# Redesigning a nanobody against a bacterial DUF59 domain-containing protein

Target sequence: MALTQEQETQIRERLMTVYDPELGIDIINLGLVYGIDRDDEGNVLITMTLTSPGCPIGPMLEEMIRDRLSELPFVKETYVQLVWQPRWDPRVHCSEEAKLALGIWE

Starting nanobody, numbered sequentially along the chain: QVQLVESGGGLVQAEGSLRLSCLVSGDVSFDGIMGWYRQAPGKQREFVARIFHSDNPKYADSVRGRFTISKDNSKKTLYLQMGSLQPEDTAVYYCRLLSRGQYWGQGTQVTVSS

This is the structural model for those sequences.
Amino acid sequence: MALTQEQETQIRERLMTVYDPELGIDIINLGLVYGIDRDDEGNVLITMTLTSPGCPIGPMLEEMIRDRLSELPFVKETYVQLVWQPRWDPRVHCSEEAKLALGIWE
Amino acid sequence: QVQLVESGGGLVQAEGSLRLSCLVSGDVSFDGIMGWYRQAPGKQREFVARIFHSDNPKYADSVRGRFTISKDNSKKTLYLQMGSLQPEDTAVYYCRLLSRGQYWGQGTQVTVSS
Repeated sequence: MALTQEQETQIRERLMTVYDPELGIDIINLGLVYGIDRDDEGNVLITMTLTSPGCPIGPMLEEMIRDRLSELPFVKETYVQLVWQPRWDPRVHCSEEAKLALGIWE
Repeated sequence: QVQLVESGGGLVQAEGSLRLSCLVSGDVSFDGIMGWYRQAPGKQREFVARIFHSDNPKYADSVRGRFTISKDNSKKTLYLQMGSLQPEDTAVYYCRLLSRGQYWGQGTQVTVSS
């Protein structure tokens, strides 16, 4: 069963409280979250990347994501899948608000 | 295109064993959430086993201790080793991948005779 629009919105709102500690910007506005999926059992898969490969904050972000999503009643277990394609590019992936905060110029 | 193909089903006597395989092909990450589900005639599809990465597998209570889920990343293949099979295990077994989308195989029939 795919996520409902409401469930996806609730997940995204919780993910907006998970900040990259180096950049001080949440993972949604940074464009680090590439996908959100839910199965029929309440398992949620967050597909995301990091600002660079081998970044040591991956396990910390995963735990923060797990904690924030556990607050949602339809979430039983949260899994985080790190991917490296497409490579994160702040000019493409960041929201306009994140670009302004990072000083990214066209 | 993403494709999941199950194999290894068949007819087996009670207390017997089978190993199911699920080959994943196409442009998809193999390291998502993978699992086996089954559907007996007239029943809803039910969870059998789930694995994320290579550890912490989860099992339905009805199969714990008898079934083992595993995978081989180099072959992009998911396995279900089924032991101590009983007639109640008779079903169509489906492979499922959750990885930027949900993908199902076509299923393989397992029939356990008494």

All structures and binding effects here are model predictions, so experiments could tell a different story.

## Trial 1: arginine 100 to lysine, glycine 101 to leucine

There is reason to expect that these CDR3 substitutions make binding much weaker. Both original residues hydrogen-bond through their backbones to the target's Asp37, and Arg100 also rests against its Tyr34. The variant cannot be placed reliably, perhaps because leucine restricts a backbone that glycine leaves flexible. The starting design stays.

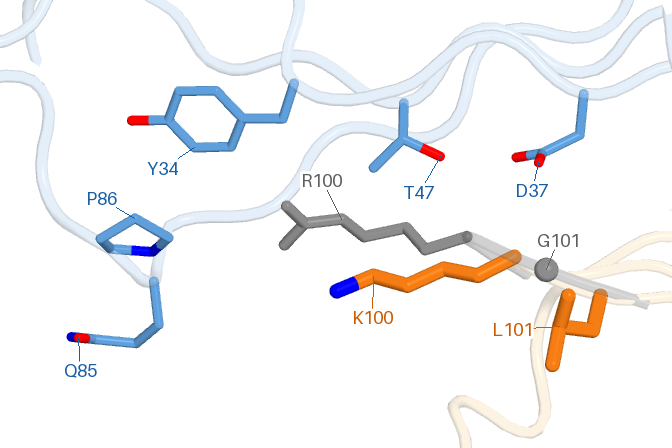
Arginine 100 to lysine and glycine 101 to leucine near the target's Tyr34 and Asp37, with old side chains gray, new ones orange and target residues blue. The close-ups each come from a single predicted structure, whose polar contacts are dashed; the text follows the consensus of the predictions, so the two can differ.

## Trial 2: glycine 32 to alanine, phenylalanine 52 to leucine

Per the predictions, this pair appears to compromise binding severely. In CDR1, Gly32 only grazes the target's Gln81, while CDR2's Phe52 covers target residues Leu45, Tyr79, Val80 and Gln81. No dependable binding position emerges. Losing the broad ring or crowding position 32 could be responsible, and both substitutions are dropped.

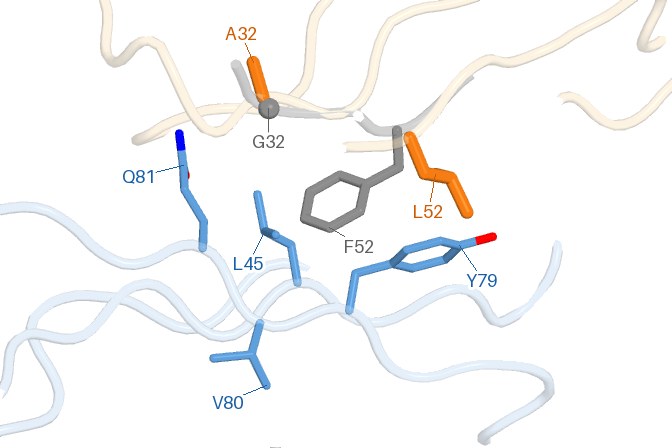
Glycine 32 to alanine and phenylalanine 52 to leucine, overlaid on the earlier pose beside the target's Leu45, Tyr79 and Gln81.

## Trial 3: aspartate 31 to tryptophan, isoleucine 33 to leucine

If these CDR1 substitutions are engineered in, the target is predicted to find the nanobody a tighter partner. Asp31 only brushes the target, whereas Trp31 makes a backbone hydrogen bond to its Gln81. Leu33 keeps isoleucine's contact with target Tyr79 and trades Leu45 for Asn43.

The nanobody's Gly32 gains a backbone bond to Gln81 as Ser29 loses its hydrogen bond there. Its Phe30 settles against the target's Gln81 and Val83, and its Phe47 leaves Glu41. The loop seems to sit better, though neither substitution can take sole credit. Both carry forward.

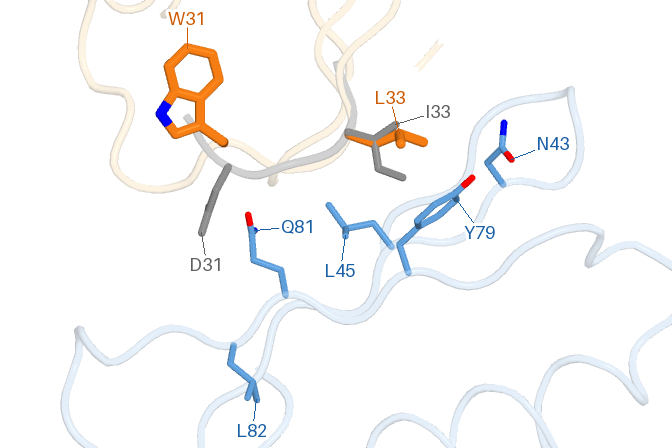
Aspartate 31 to tryptophan and isoleucine 33 to leucine, with the target's Asn43, Leu45, Tyr79 and Gln81.

## Trial 4: arginine 50 to glutamine, phenylalanine 52 to leucine

After these CDR2 substitutions, the nanobody is expected to bind more loosely. Gln50 preserves arginine's hydrogen bond to target Tyr79. Leu52, however, misses the target's Val80, and the nanobody's Phe30 slips off Gln81. Leucine may be too small to replace the ring here. Neither is kept.

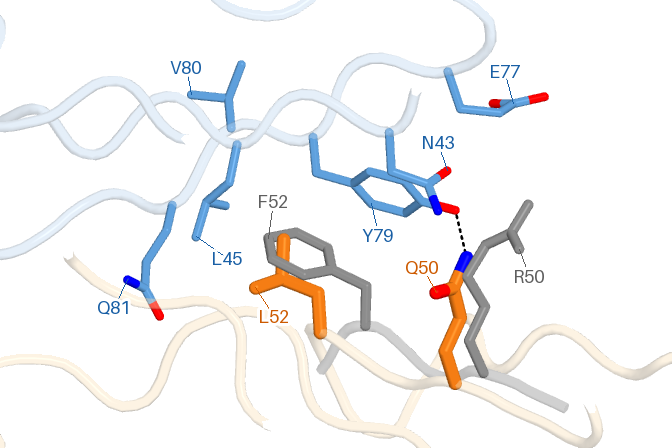
Arginine 50 to glutamine and phenylalanine 52 to leucine, with the target's Leu45, Tyr79, Val80 and Gln81.

## Trial 5: arginine 96 to leucine, serine 99 to aspartate

Under this CDR3 pair, predicted affinity moves sharply downward. Arg96 forms a salt bridge with the target's Asp39, and Ser99 lies lightly against its Asp37, Leu45 and Gln81. The variant finds no convincing fit and is dropped. Removing a positive charge and adding a negative one plausibly clashes with this acidic strand.

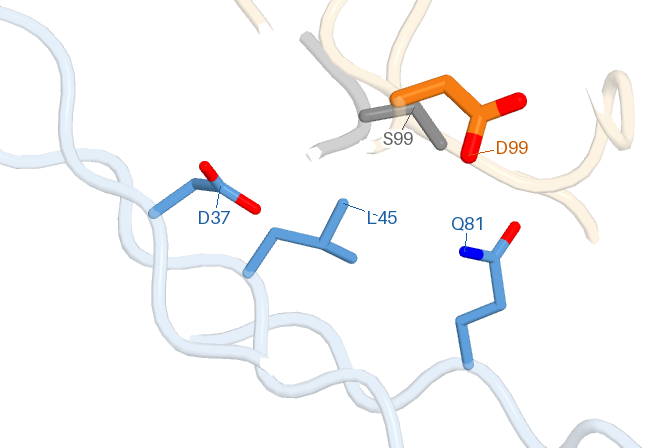
Serine 99 to aspartate, overlaid on the earlier pose near the target's Asp37, Leu45 and Gln81.

## Trial 6: histidine 53 to asparagine, arginine 100 to glycine

There is reason to expect that this pair strengthens binding. CDR2's His53 skims target Val80, while Asn53 makes no lasting contact. Gly100 keeps arginine's backbone bond to target Asp37, which needs no side chain. The contacts do not explain the gain, but both substitutions join the best design so far.

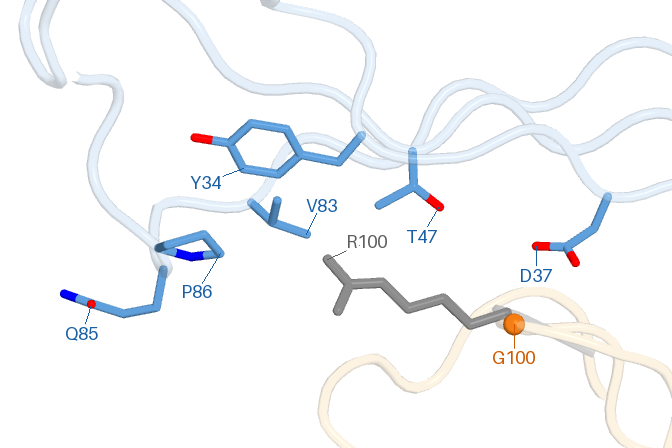
Arginine 100 to glycine, with the target's Tyr34 and Asp37.

## Trial 7: arginine 50 to leucine, arginine 96 to histidine

According to the model, these substitutions appear to compromise binding badly, and the complex becomes uncertain. Leucine cannot reproduce Arg50's hydrogen bond to target Tyr79. Histidine, shorter and mostly uncharged, is probably a poor stand-in for Arg96 opposite target Asp39. Both arginines stay.

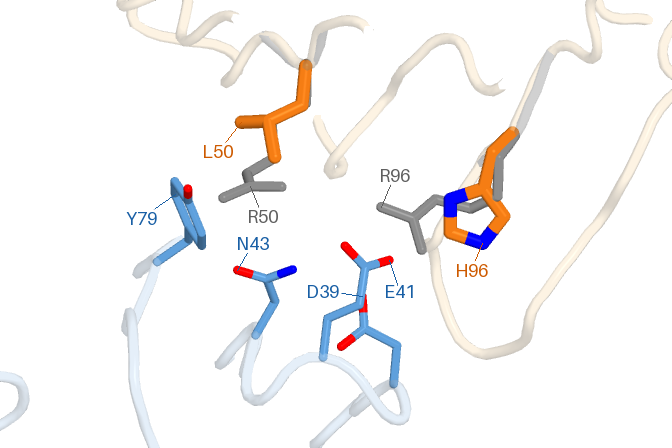
Arginine 50 to leucine and arginine 96 to histidine, overlaid on the earlier pose near the target's Asp39 and Tyr79.

## Trial 8: glycine 100 to aspartate

With this substitution engineered in, the target is expected to find the nanobody a looser partner. Glycine's backbone bond to target Asp37 gives way to a glancing contact. Arginine and glycine both support that bond, so repulsion between the aspartates is a likelier cause than size. Gly100 stays.

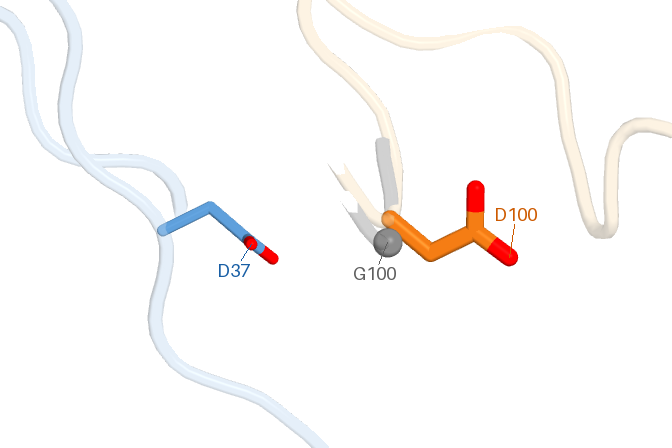
Glycine 100 to aspartate beside the target's Asp37.

## Trial 9: phenylalanine 52 to asparagine, arginine 96 to aspartate

After these substitutions, the nanobody is predicted to bind far more loosely. Small, polar Asn52 retains only a faint touch on target Tyr79. Asp96 loses the salt bridge and would be expected to repel target Asp39. The nanobody's framework Tyr37 also loses its hydrogen bond to target Glu41. New contacts, including a salt bridge from nanobody Arg45 to target Asp40, apparently cannot compensate. The pair is dropped.

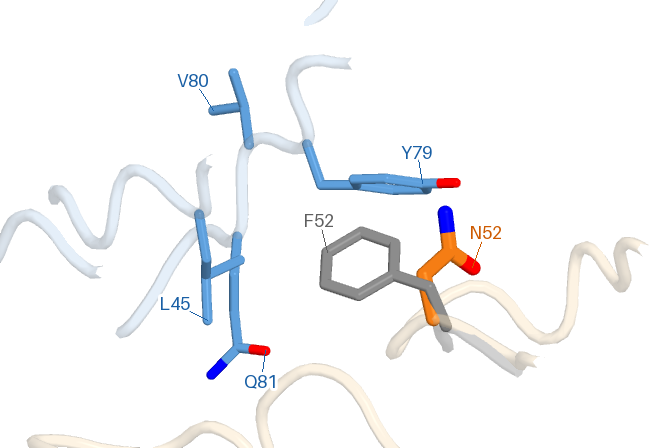
Phenylalanine 52 to asparagine, with the target's Leu45, Tyr79, Val80 and Gln81.

## Trial 10: arginine 50 to lysine, arginine 96 to glutamine

Under this pair, computed affinity moves downward. Lys50 keeps the hydrogen bond to target Tyr79 and adds another to Asn43, but neutral Gln96 hardly reaches target Asp39. The nanobody's Gly32 and Tyr37 lose their hydrogen bonds too. The missing salt bridge is a plausible cause, and neither substitution is kept.

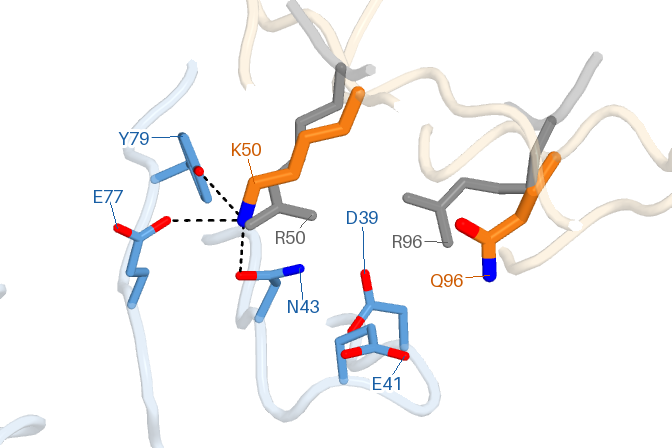
Arginine 50 to lysine and arginine 96 to glutamine, with the target's Asp39, Asn43 and Tyr79.

## Trial 11: methionine 34 to leucine, serine 99 to arginine

There is reason to expect stronger binding from this pair. Position 34, in CDR1, makes no sustained target contact either way, and Arg99 only brushes the target's Asp37 and Leu45. The nanobody's Trp31 now leans on target Gln81 and Val83, while Phe30 leaves Val83 and Gly32 loses its backbone bond. Extra positive charge near the acidic strand may help, though the contacts give no clear answer. Both carry forward.

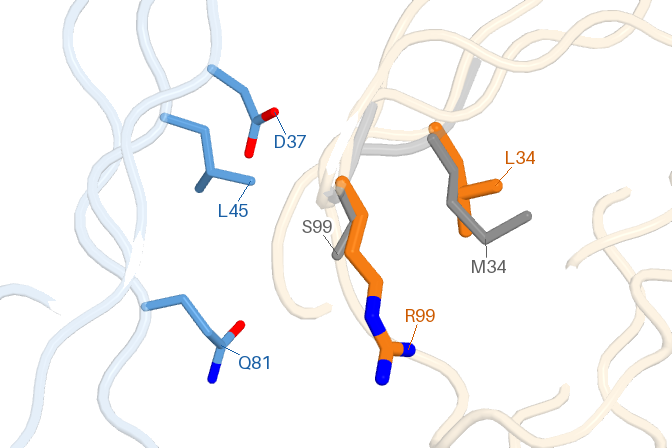
Methionine 34 to leucine and serine 99 to arginine, with the target's Asp37, Leu45 and Gln81.

## Trial 12: tryptophan 31 to aspartate

Per the predictions, restoring the original aspartate appears to boost binding. Trp31 lies across the target's Thr47, Gln81 and Val83. Asp31 contacts only Gln81, but neighboring Gly32 regains its backbone bond to that residue. In this version of the nanobody, that bond may be worth more than the ring's wider coverage. Asp31 is kept.

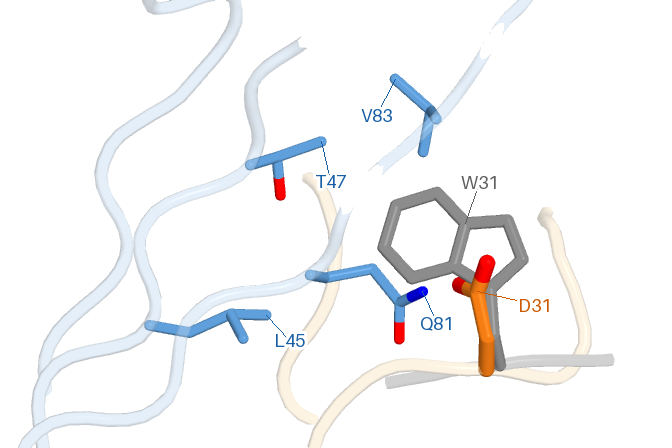
Tryptophan 31 to aspartate, with the target's Thr47, Gln81 and Val83.

## Trial 13: aspartate 31 to glutamine, leucine 98 to asparagine

If these substitutions are built in, the target is predicted to find the nanobody a much looser partner. Asp31 sits against target Gln81, and CDR3's Leu98 against target Asp37 and Arg38. The variant has no trustworthy placement, possibly because polar asparagine cannot supply leucine's nonpolar bulk. Both are dropped.

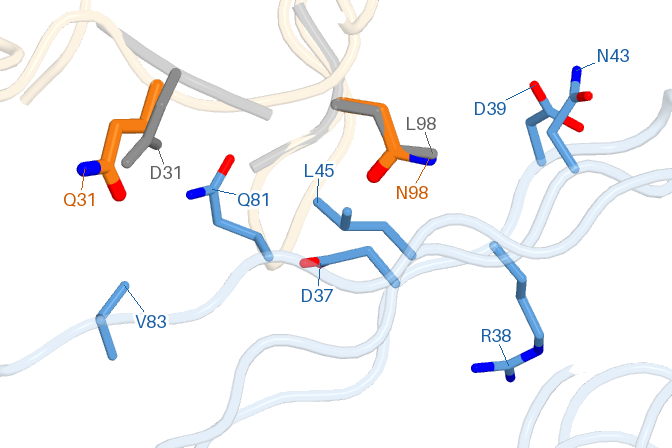
Aspartate 31 to glutamine and leucine 98 to asparagine, overlaid on the earlier pose near the target's Asp37, Arg38 and Gln81.

## Trial 14: arginine 96 to glutamine, glycine 100 to arginine

After this pair, the nanobody is expected to bind more loosely. Arg100 retains the backbone bond to target Asp37, but Gln96 offers target Asp39 only a hydrogen bond in place of a salt bridge. The nanobody's Tyr37 again loses its bond to target Glu41. Positive charge at 100 seemingly cannot replace it at 96, and neither substitution stays.

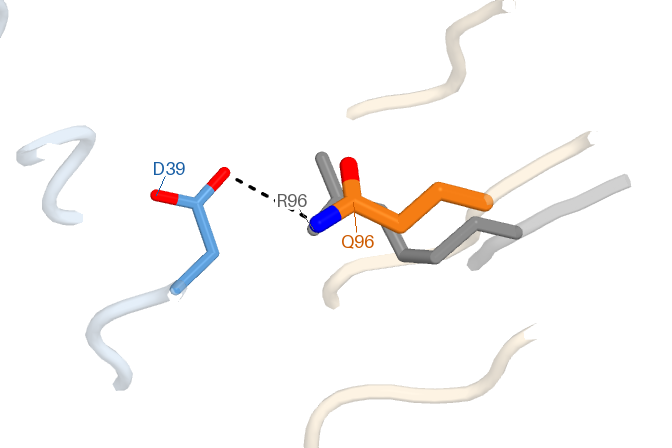
Arginine 96 to glutamine beside the target's Asp39.

## Trial 15: aspartate 31 to glutamate, phenylalanine 52 to tyrosine

Under these substitutions, modelled affinity moves steeply downward. Glu31 keeps the contact with target Gln81. Tyr52 hydrogen-bonds to the target's backbone at Val80 and Gln81 but leaves Leu45, while the nanobody's Arg50 gains a salt bridge to target Glu41. The added hydroxyl may pull the ring off its nonpolar seat, although the contacts hardly explain so large a drop. The pair is discarded.

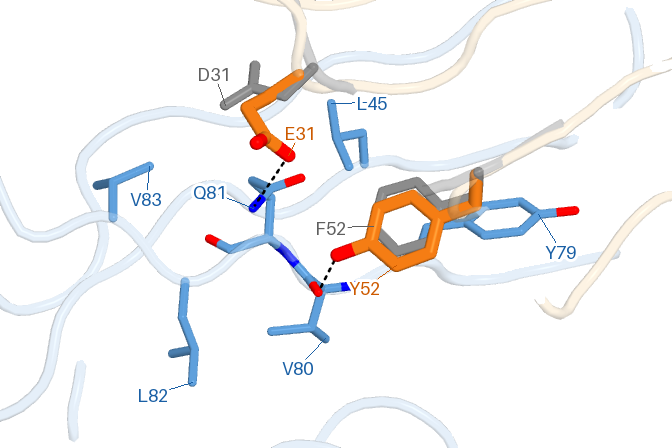
Aspartate 31 to glutamate and phenylalanine 52 to tyrosine, with the target's Leu45, Tyr79, Val80 and Gln81.

## Trial 16: phenylalanine 52 to tryptophan, glycine 101 to leucine

There is reason to expect that this pair makes binding much weaker, and the model cannot settle on a complex. Tryptophan may overfill Phe52's place by target Leu45 and Tyr79. Leu101, also present in trial 1, may disrupt glycine's backbone bond to target Asp37. Neither is kept.

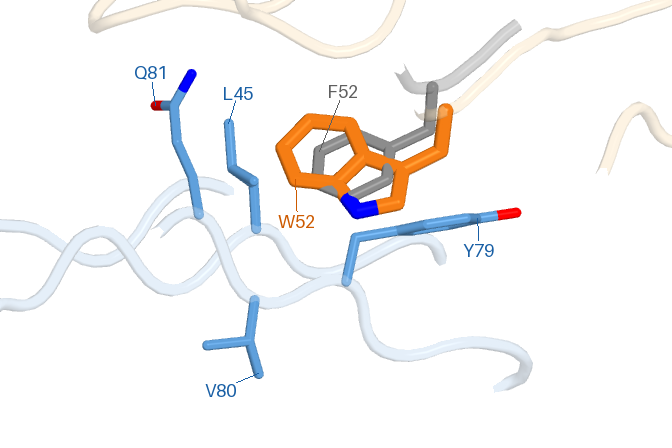
Phenylalanine 52 to tryptophan, with the target's Leu45, Tyr79, Val80 and Gln81.

## What this target wants from a binder

The best design overall comes from trial 12. It carries Leu33, Leu34, Asn53, Arg99 and Gly100, has a confidently modelled interface, and is predicted to bind far better than the start.

Final sequence: QVQLVESGGGLVQAEGSLRLSCLVSGDVSFDGLLGWYRQAPGKQREFVARIFNSDNPKYADSVRGRFTISKDNSKKTLYLQMGSLQPEDTAVYYCRLLRGGQYWGQGTQVTVSS

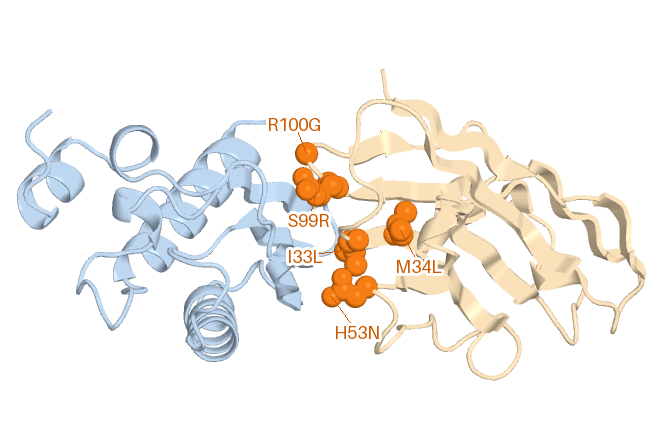
The final complex, with the target pale blue, the nanobody pale orange and side chains that differ from the start as orange spheres.

Along the target's acidic strand, the predictions favor arginine at nanobody position 96 to pair with Asp39, and leucine at 98 against Asp37 and Arg38. Glycines at 100 and 101 bond to Asp37 through their backbones, while framework Tyr37 bonds to the target's Glu41.

On the neighboring strands, they favor phenylalanine at 52 over the target's Leu45, Tyr79, Val80 and Gln81. Nanobody Leu33 and a hydrogen-bonding Arg50 meet Tyr79, and compact Asp31 and Gly32 meet Gln81.

The predictions argue against acidic residues at 96, 99 or 100, leucine at 101, and replacing Arg96 or Phe52. Of these warnings, only aspartate at 100 is tested alone, so the others rest on paired substitutions.